The target is the restriction endonuclease type IV Mrr domain-containing protein from Mucorineae.

Target sequence: MIVQQIVKRHISSRKSLSSFLEQTDKDITTSVYRGTLFELQTLETLTTTAGMNLEHVGGKSDGGIDLRGQWFDNINVLVQCKNTKQGCTPDQIRELIGTVASFSTTRNKIIGILATVSRKQSNNNQFTPDVLQQFRMSTTALGLMTIKDTTLKSIMFNKKAQTILKGLTITTEYDALGDEFLVIDLPSKKG

Starting minibinder sequence: MRYGIRVTGRRLTPEQQQALLDKFRELVEFAFPDNDVFLTFQDEDGREHVYARTAENGEPRELPV

Predicted complex (target, then binder):
Amino acid sequence: MIVQQIVKRHISSRKSLSSFLEQTDKDITTSVYRGTLFELQTLETLTTTAGMNLEHVGGKSDGGIDLRGQWFDNINVLVQCKNTKQGCTPDQIRELIGTVASFSTTRNKIIGILATVSRKQSNNNQFTPDVLQQFRMSTTALGLMTIKDTTLKSIMFNKKAQTILKGLTITTEYDALGDEFLVIDLPSKKG
Amino acid sequence: MRYGIRVTGRRLTPEQQQALLDKFRELVEFAFPDNDVFLTFQDEDGREHVYARTAENGEPRELPV
């Protein structure tokens, strides 16, 4: 679509994490500040680690979507960011499912991603069994991810999303300093 | 999709290798029951080891180099 080229040029302004952090008159104790910070951290992380081309929808978004754009040129991505102490709830995954469904067509590939703040865990998995069940059983293509600051800590895709992402390899790498990071290798083809 | 774990930049003792393999088996069963997954690391001599598990097989096995 021709409009997408114009939107892509506006996306260049999304290097706004640095700009956001340079603002000195914000009240950093508010939930609005923390929410916007996490959205921009998520944007930076997905751009640098996964090579996604996303735009920040800004403030409160329709349908709970905070970031939107494309991955590998032909896969539409919608990202919902949740920076709450409760973490991800079943209602939030259901909301994402509904939103993705409302944007789905027979011609597009679309993946909905729920991103939340990574917790230090006693548990390997910060998602509850109920959330994981809905995630795995859904016929909507979904991803669950956790992020700390600008580091992608984990990402999972359900069966439908994995079908769209054939050929993708996600590797957790531990370097000589003991630092953990994810490596995402590009799929071999575009649809 | 494939998932992987790669330990680079350090060499592992046999004890560390076994501990890593135990955690890998646990992770695969819990998080990736339906995926092909692999694990790579270096032993004390710097030799690379690759373990792989296919969703059909179920058990991680070392691949020949």

All structures and binding outcomes here come from computation, not from measurement.

## Variant 1: p.Phe38Arg

Phe38, on the binder's second strand, rests against target Thr169 and Thr171. With arginine there, predicted binding is essentially unchanged, and the starting sequence remains the working design. Arg38 makes no lasting target contact, which suggests that the ring contributes little.

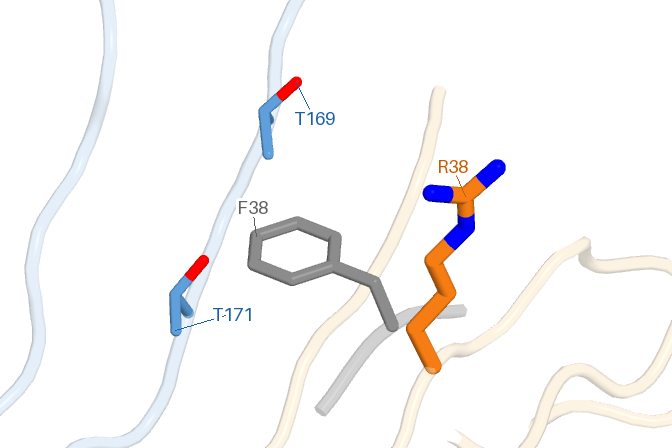
p.Phe38Arg beside target Thr169 and Thr171, with the old side chain in gray, the new one in orange and target residues in blue. Each close-up shows one of several predicted models, with close polar atoms joined by dashes; the text follows the consensus of the predictions, so the two can differ.

## Variant 2: p.Thr8Tyr

Thr8, on the binder's first strand, touches target Glu173 and hydrogen-bonds to the Tyr174 backbone through both its backbone and its side chain. The variant performs about equally in silico and is not kept. Tyr8 reaches target Phe181 but loses the side-chain hydrogen bond, perhaps an even trade.

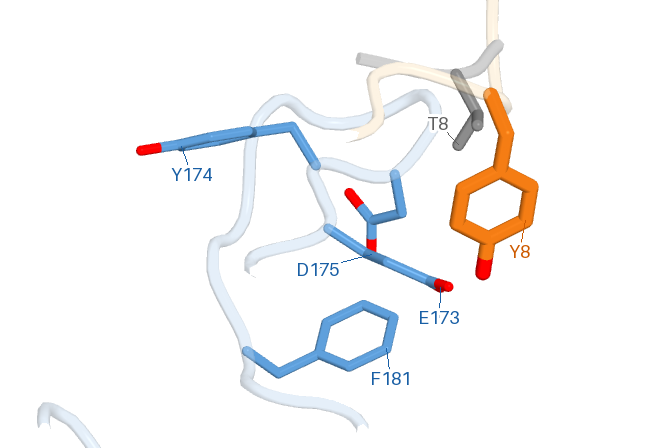
p.Thr8Tyr with target Glu173, Tyr174, Asp175 and Phe181.

## Variant 3: p.Thr8Ser/p.Ala31Thr

Binder Thr8 contacts target Glu173 and Tyr174, while loop residue Ala31 has no regular partner on the target. Predicted binding is stronger, and both substitutions enter the working design.

Ser8 hydrogen-bonds to target Glu173 and pairs its backbone with Ala176 as well as Tyr174. Binder Arg2 also gains a hydrogen bond to target Thr169. Thr31 makes no stable contact, so the longer strand pairing is a plausible cause, although neither substitution is tested alone.

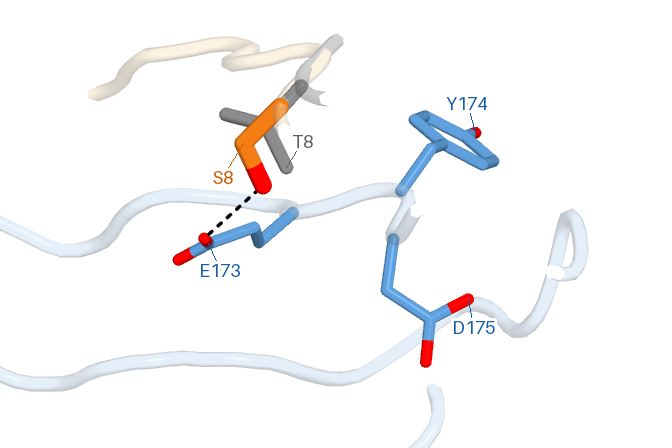
p.Thr8Ser with target Glu173, Tyr174 and Asp175.

## Variant 4: p.Val7Ile/p.Gln42Glu

The binder's first-strand Val7 leans on target Tyr174, and its second-strand Gln42 lies outside the interface. This pair underperforms in silico and is dropped. Ile7 still meets Tyr174 and Glu42 finds no partner, so the contacts do not explain the decline.

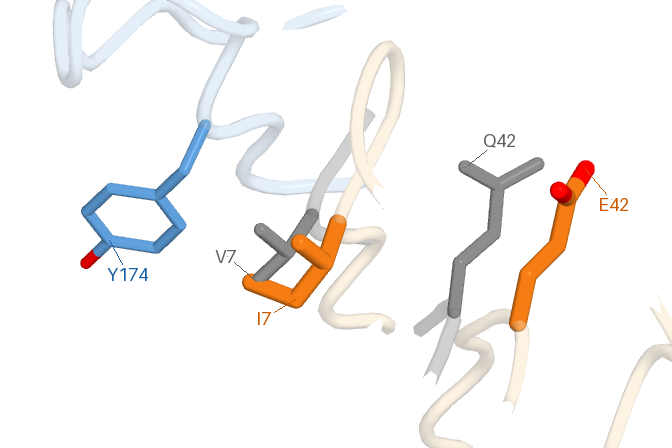
p.Val7Ile/p.Gln42Glu with target Tyr174.

## Variant 5: p.Tyr3Phe

Tyr3, on the binder's first strand, lies against target Ile170. Without its hydroxyl, the binder is about as likely to bind, by the model, and the working design stays as it is. Phe3 keeps the Ile170 contact, so the ring seems sufficient. Binder Arg2 loses its hydrogen bond to target Thr169 at no apparent cost.

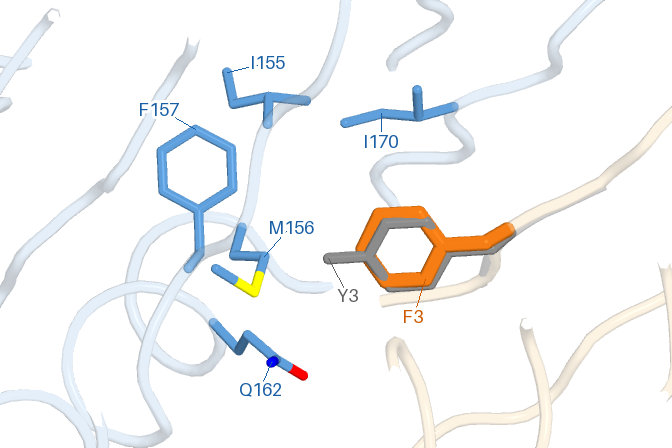
p.Tyr3Phe among target Phe157, Gln162 and Ile170.

## Variant 6: p.Thr31Ala/p.Asn35Asp

Of these two binder loop residues, Thr31 has no lasting target contact and Asn35 hydrogen-bonds to target Gln162. Predicted binding is much weaker, and neither substitution is kept.

Asp35 loses the Gln162 bond, while binder Arg2 loses its bond to target Thr169 and binder Phe38 leaves target Thr171. Replacing an amide with a charged group that cannot donate a hydrogen bond may be responsible, but the return to Ala31 could also matter.

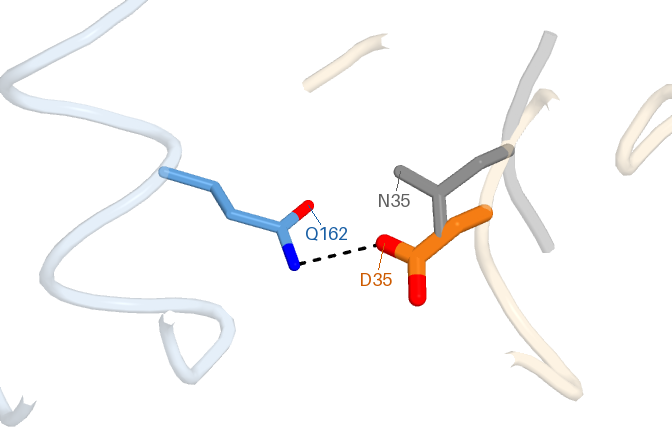
p.Asn35Asp beside target Gln162.

## Variant 7: p.Arg2Val

Arg2, on the binder's first strand, pairs its backbone with target Leu168 and Ile170, and both touches and hydrogen-bonds to Thr169. The valine variant is less likely to bind, by the model, so arginine stays.

Val2 keeps the pairing and packing but lacks the Thr169 bond, and new bonds elsewhere to target Phe157 and Arg136 do not compensate. Variant 5 loses the same bond harmlessly, so arginine's length or charge may matter more.

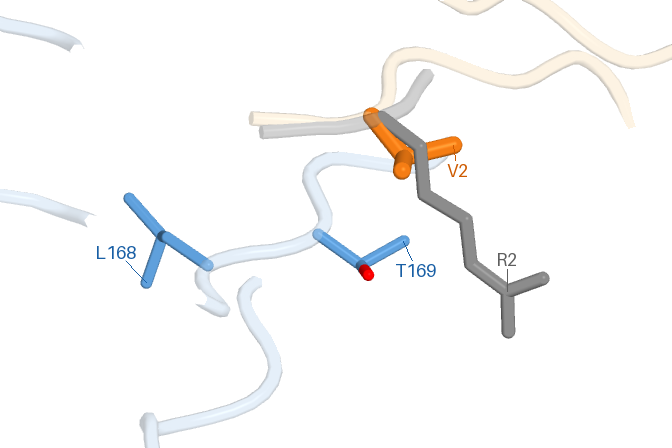
p.Arg2Val with target Leu168 and Thr169.

## Variant 8: p.Leu20Tyr

Leu20 sits in the binder's helix without consistently reaching the target. Tyrosine outperforms it in silico by a wide margin and joins the working design.

Tyr20 settles against target Tyr174. Binder Tyr3 gains a hydrogen bond to the target Phe157 backbone, and binder Arg10 now touches target Ala176. The longer aromatic side chain probably bridges a gap, letting the helix help the first strand hold Tyr174.

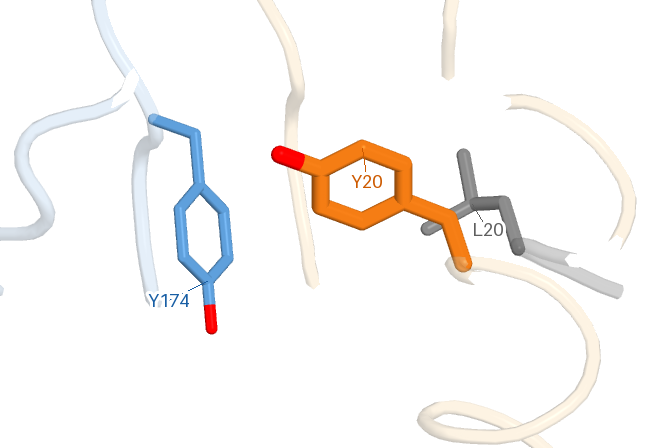
p.Leu20Tyr beside target Tyr174.

## Variant 9: p.Val7Ile/p.Lys23Arg

Binder Val7 now only grazes target Tyr174, while Lys23 in the binder's helix lies against it. Predicted binding weakens, and the pair is set aside. Ile7 meets Tyr174 more fully, but Arg23 only brushes target Asn124 and Tyr174. Losing the lysine's packing may hurt, though isoleucine, also present in variant 4, could be at fault.

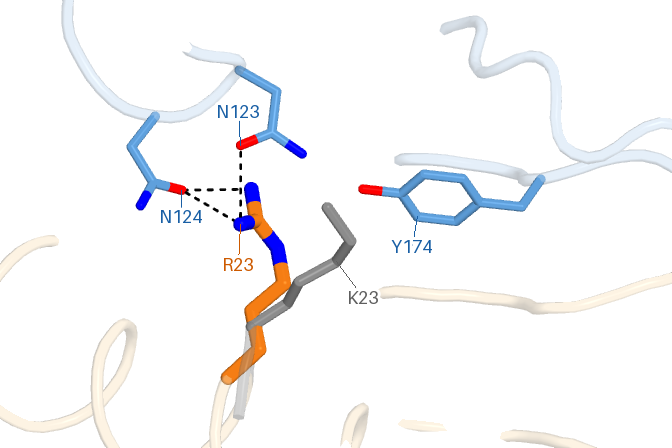
p.Lys23Arg with target Asn123, Asn124 and Tyr174.

## Variant 10: p.Arg2Asn/p.Glu26Asp

Binder Arg2 touches and hydrogen-bonds to target Thr169, and helix residue Glu26 does the same with target Asn123. The variant underperforms in silico and is not carried forward.

Asn2 keeps the backbone pairing without the Thr169 bond, Asp26 loses Asn123, and binder Phe38 leaves both target threonines. The shorter side chains may lack reach, but their effects cannot be separated.

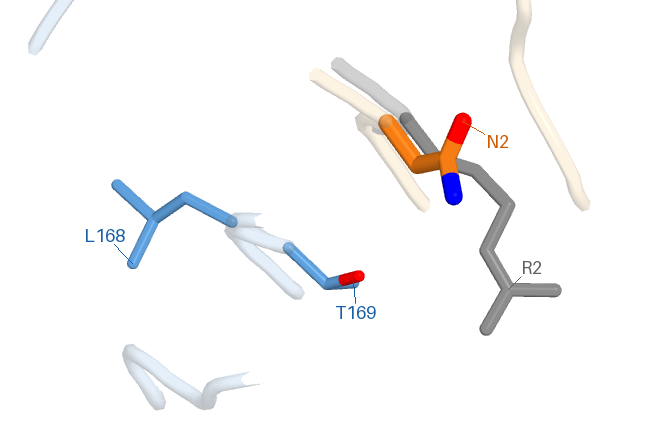
p.Arg2Asn with target Leu168 and Thr169.

## Variant 11: p.Phe32Tyr

Binder loop residue Phe32 rests on target Met156. Adding a hydroxyl makes the binder more likely to bind, by the model, and this variant becomes the working design.

Tyr32 lies along target Asn158, Lys159 and Gln162 and hydrogen-bonds to the Lys159 backbone. Nearby, binder Phe30 gains contacts with target Asn125 and Arg136, while binder Tyr3 loses its bond to target Phe157. The hydroxyl probably anchors the ring in this more polar patch.

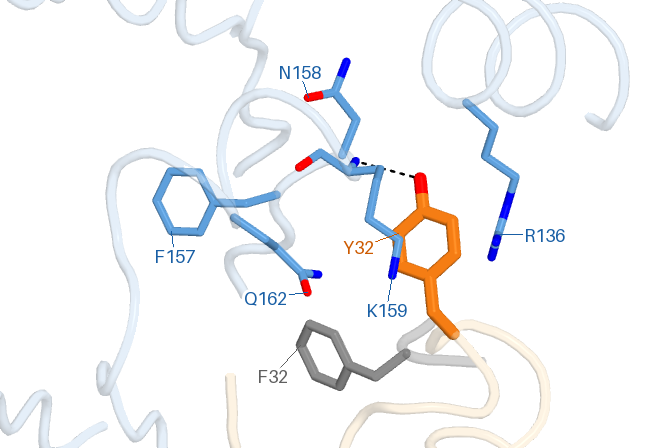
p.Phe32Tyr, with the old binder overlaid on the new pose, near target Asn158, Lys159 and Gln162.

## Variant 12: p.Tyr32Thr

Binder Tyr32 spans target Asn158, Lys159 and Gln162. With threonine, predicted binding is weaker, so tyrosine is retained. Thr32 holds none of those contacts, suggesting that a hydroxyl helps only on a side chain long enough to deliver it.

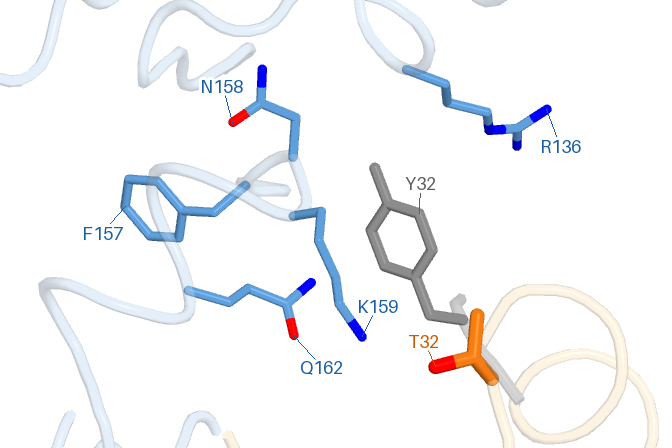
p.Tyr32Thr near target Asn158, Lys159 and Gln162.

## Variant 13: p.Tyr20Trp/p.Glu26Ile

In the binder's helix, Tyr20 presses on target Tyr174, and Glu26 now just skims target Asn124. This variant is far less likely to bind, by the model, and is discarded.

Trp20 still meets Tyr174, but Ile26 has no stable contact, and binder Val7, Arg10 and Phe30 lose their packing against target Tyr174, Ala176 and Asn125, respectively. The larger ring may crowd the first strand, or isoleucine may suit the polar target loop poorly.

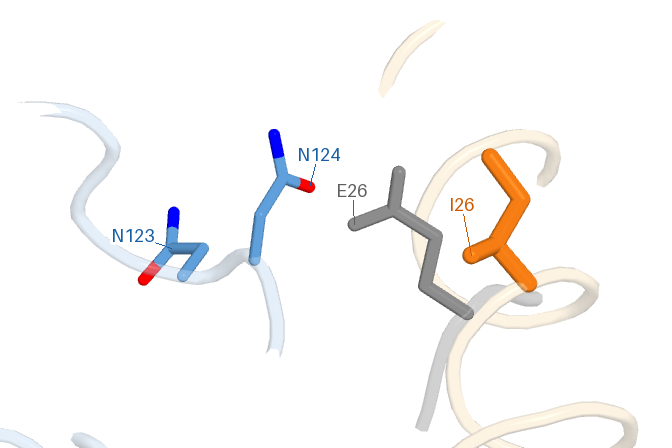
p.Glu26Ile with target Asn123 and Asn124.

## Variant 14: p.Glu26Tyr

Binder Glu26, in light contact with target Asn124, is here replaced alone. The variant underperforms in silico, and glutamate stays. Tyr26 meets Asn124 more fully, but amid other shifts binder Arg6, Phe30 and Tyr32 lose packing against target Glu173, Asn125 and Asn158, respectively. Accommodating the ring may disturb more useful contacts.

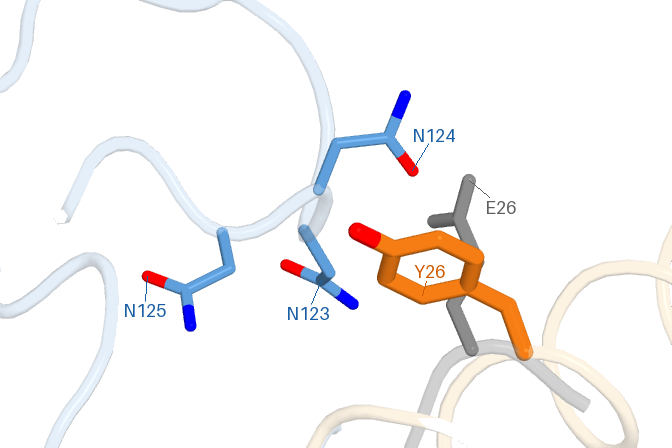
p.Glu26Tyr with target Asn123, Asn124 and Asn125.

## Variant 15: p.Arg6His

The binder's first-strand Arg6 pairs its backbone with target Thr172 and Tyr174, touches Thr171 and forms a salt bridge with Glu173. Predicted binding holds level with histidine, leaving the working design unchanged. His6 preserves the pairing and hydrogen-bonds to Glu173, so a polar partner appears to serve as well as a salt bridge.

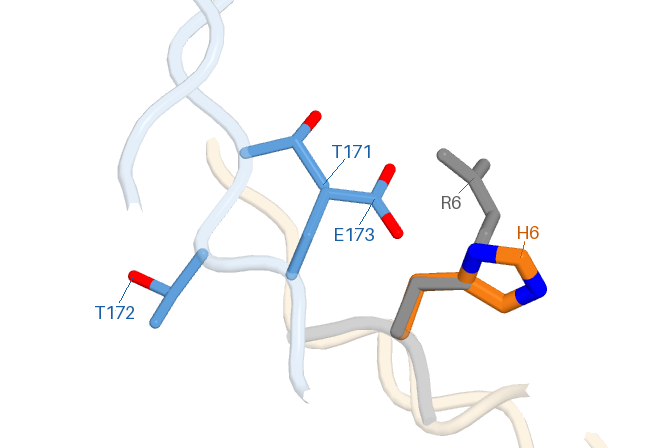
p.Arg6His with target Thr171, Thr172 and Glu173.

## Variant 16: p.Tyr3Leu/p.Asn35Thr

Binder Tyr3 contacts target Ile170, and binder Asn35 hydrogen-bonds to target Gln162. By the model, the variant is less likely to bind, and it is not adopted. Leu3 and Thr35 preserve both interactions, so the contacts offer no clear explanation.

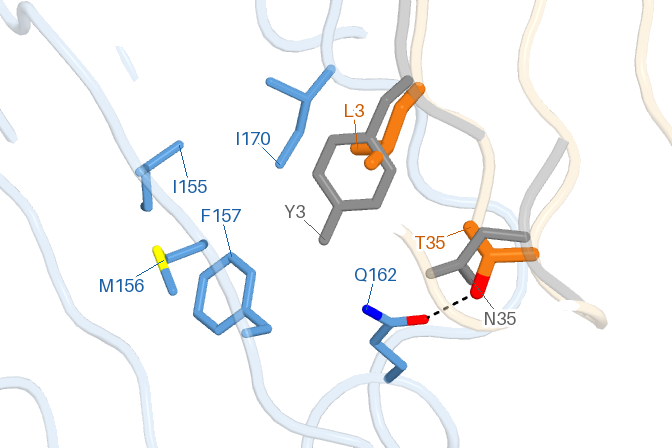
p.Tyr3Leu/p.Asn35Thr among target Phe157, Gln162 and Ile170.

## Variant 17: p.Tyr20Phe

Binder Tyr20 sits against target Tyr174. Removing its hydroxyl weakens predicted binding, so tyrosine remains. Phe20 keeps the Tyr174 contact, yet binder Tyr32 loses its hold on target Asn158 and Lys159. The hydroxyl may help set the binder's orientation, although it shows no hydrogen bond to the target.

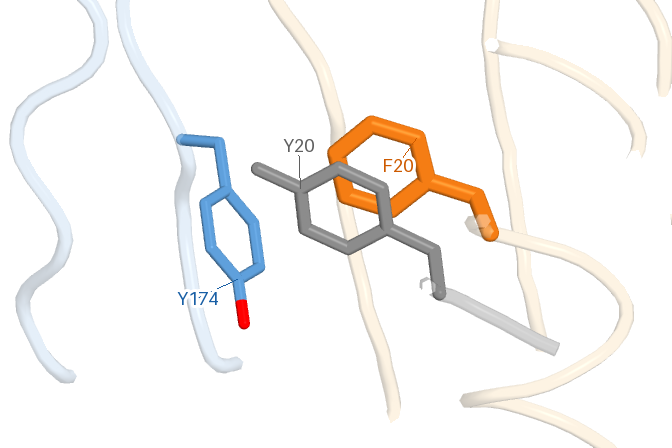
p.Tyr20Phe beside target Tyr174.

## The resulting design

The best design overall is variant 11, which carries p.Thr8Ser/p.Leu20Tyr/p.Ala31Thr/p.Phe32Tyr. Its predicted binding is much stronger than that of the starting sequence, and its interface is modelled with confidence.

Final sequence: MRYGIRVSGRRLTPEQQQAYLDKFRELVEFTYPDNDVFLTFQDEDGREHVYARTAENGEPRELPV

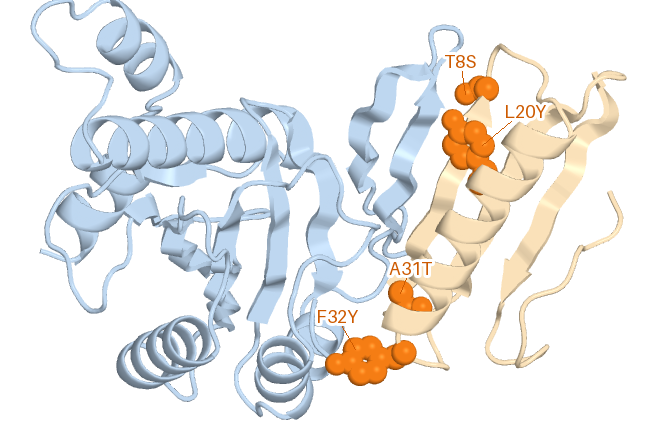
The final complex, with the target in pale blue, the binder in pale orange and side chains that differ from the start as orange spheres.

## What the predictions favor

The predictions favor a binder strand whose backbone, at positions 2, 4, 6 and 8, pairs with the target from Leu168 to Ala176. Along it, arginine is preferred at 2, tyrosine or phenylalanine serves at 3, and arginine or histidine at 6 can partner target Glu173. Serine at 8 is favored together with threonine at 31.

Two patches support this strand. Binder Ile5, Val7, Tyr20 and Lys23 gather around target Tyr174, with tyrosine preferred at 20 over both leucine and phenylalanine. In the binder's loop, Tyr32 supplies a ring and a hydroxyl that reaches the target Lys159 backbone, Asp34 forms a salt bridge with that lysine, and Asn35 hydrogen-bonds to target Gln162.

The predictions argue against valine at binder position 2, tyrosine at 26 and threonine at 32. Asparagine at 2, leucine at 3, isoleucine at 7, tryptophan at 20, arginine at 23, aspartate or isoleucine at 26, and aspartate or threonine at 35 also call for caution, though each underperforms in silico only as part of a pair and is never tested alone.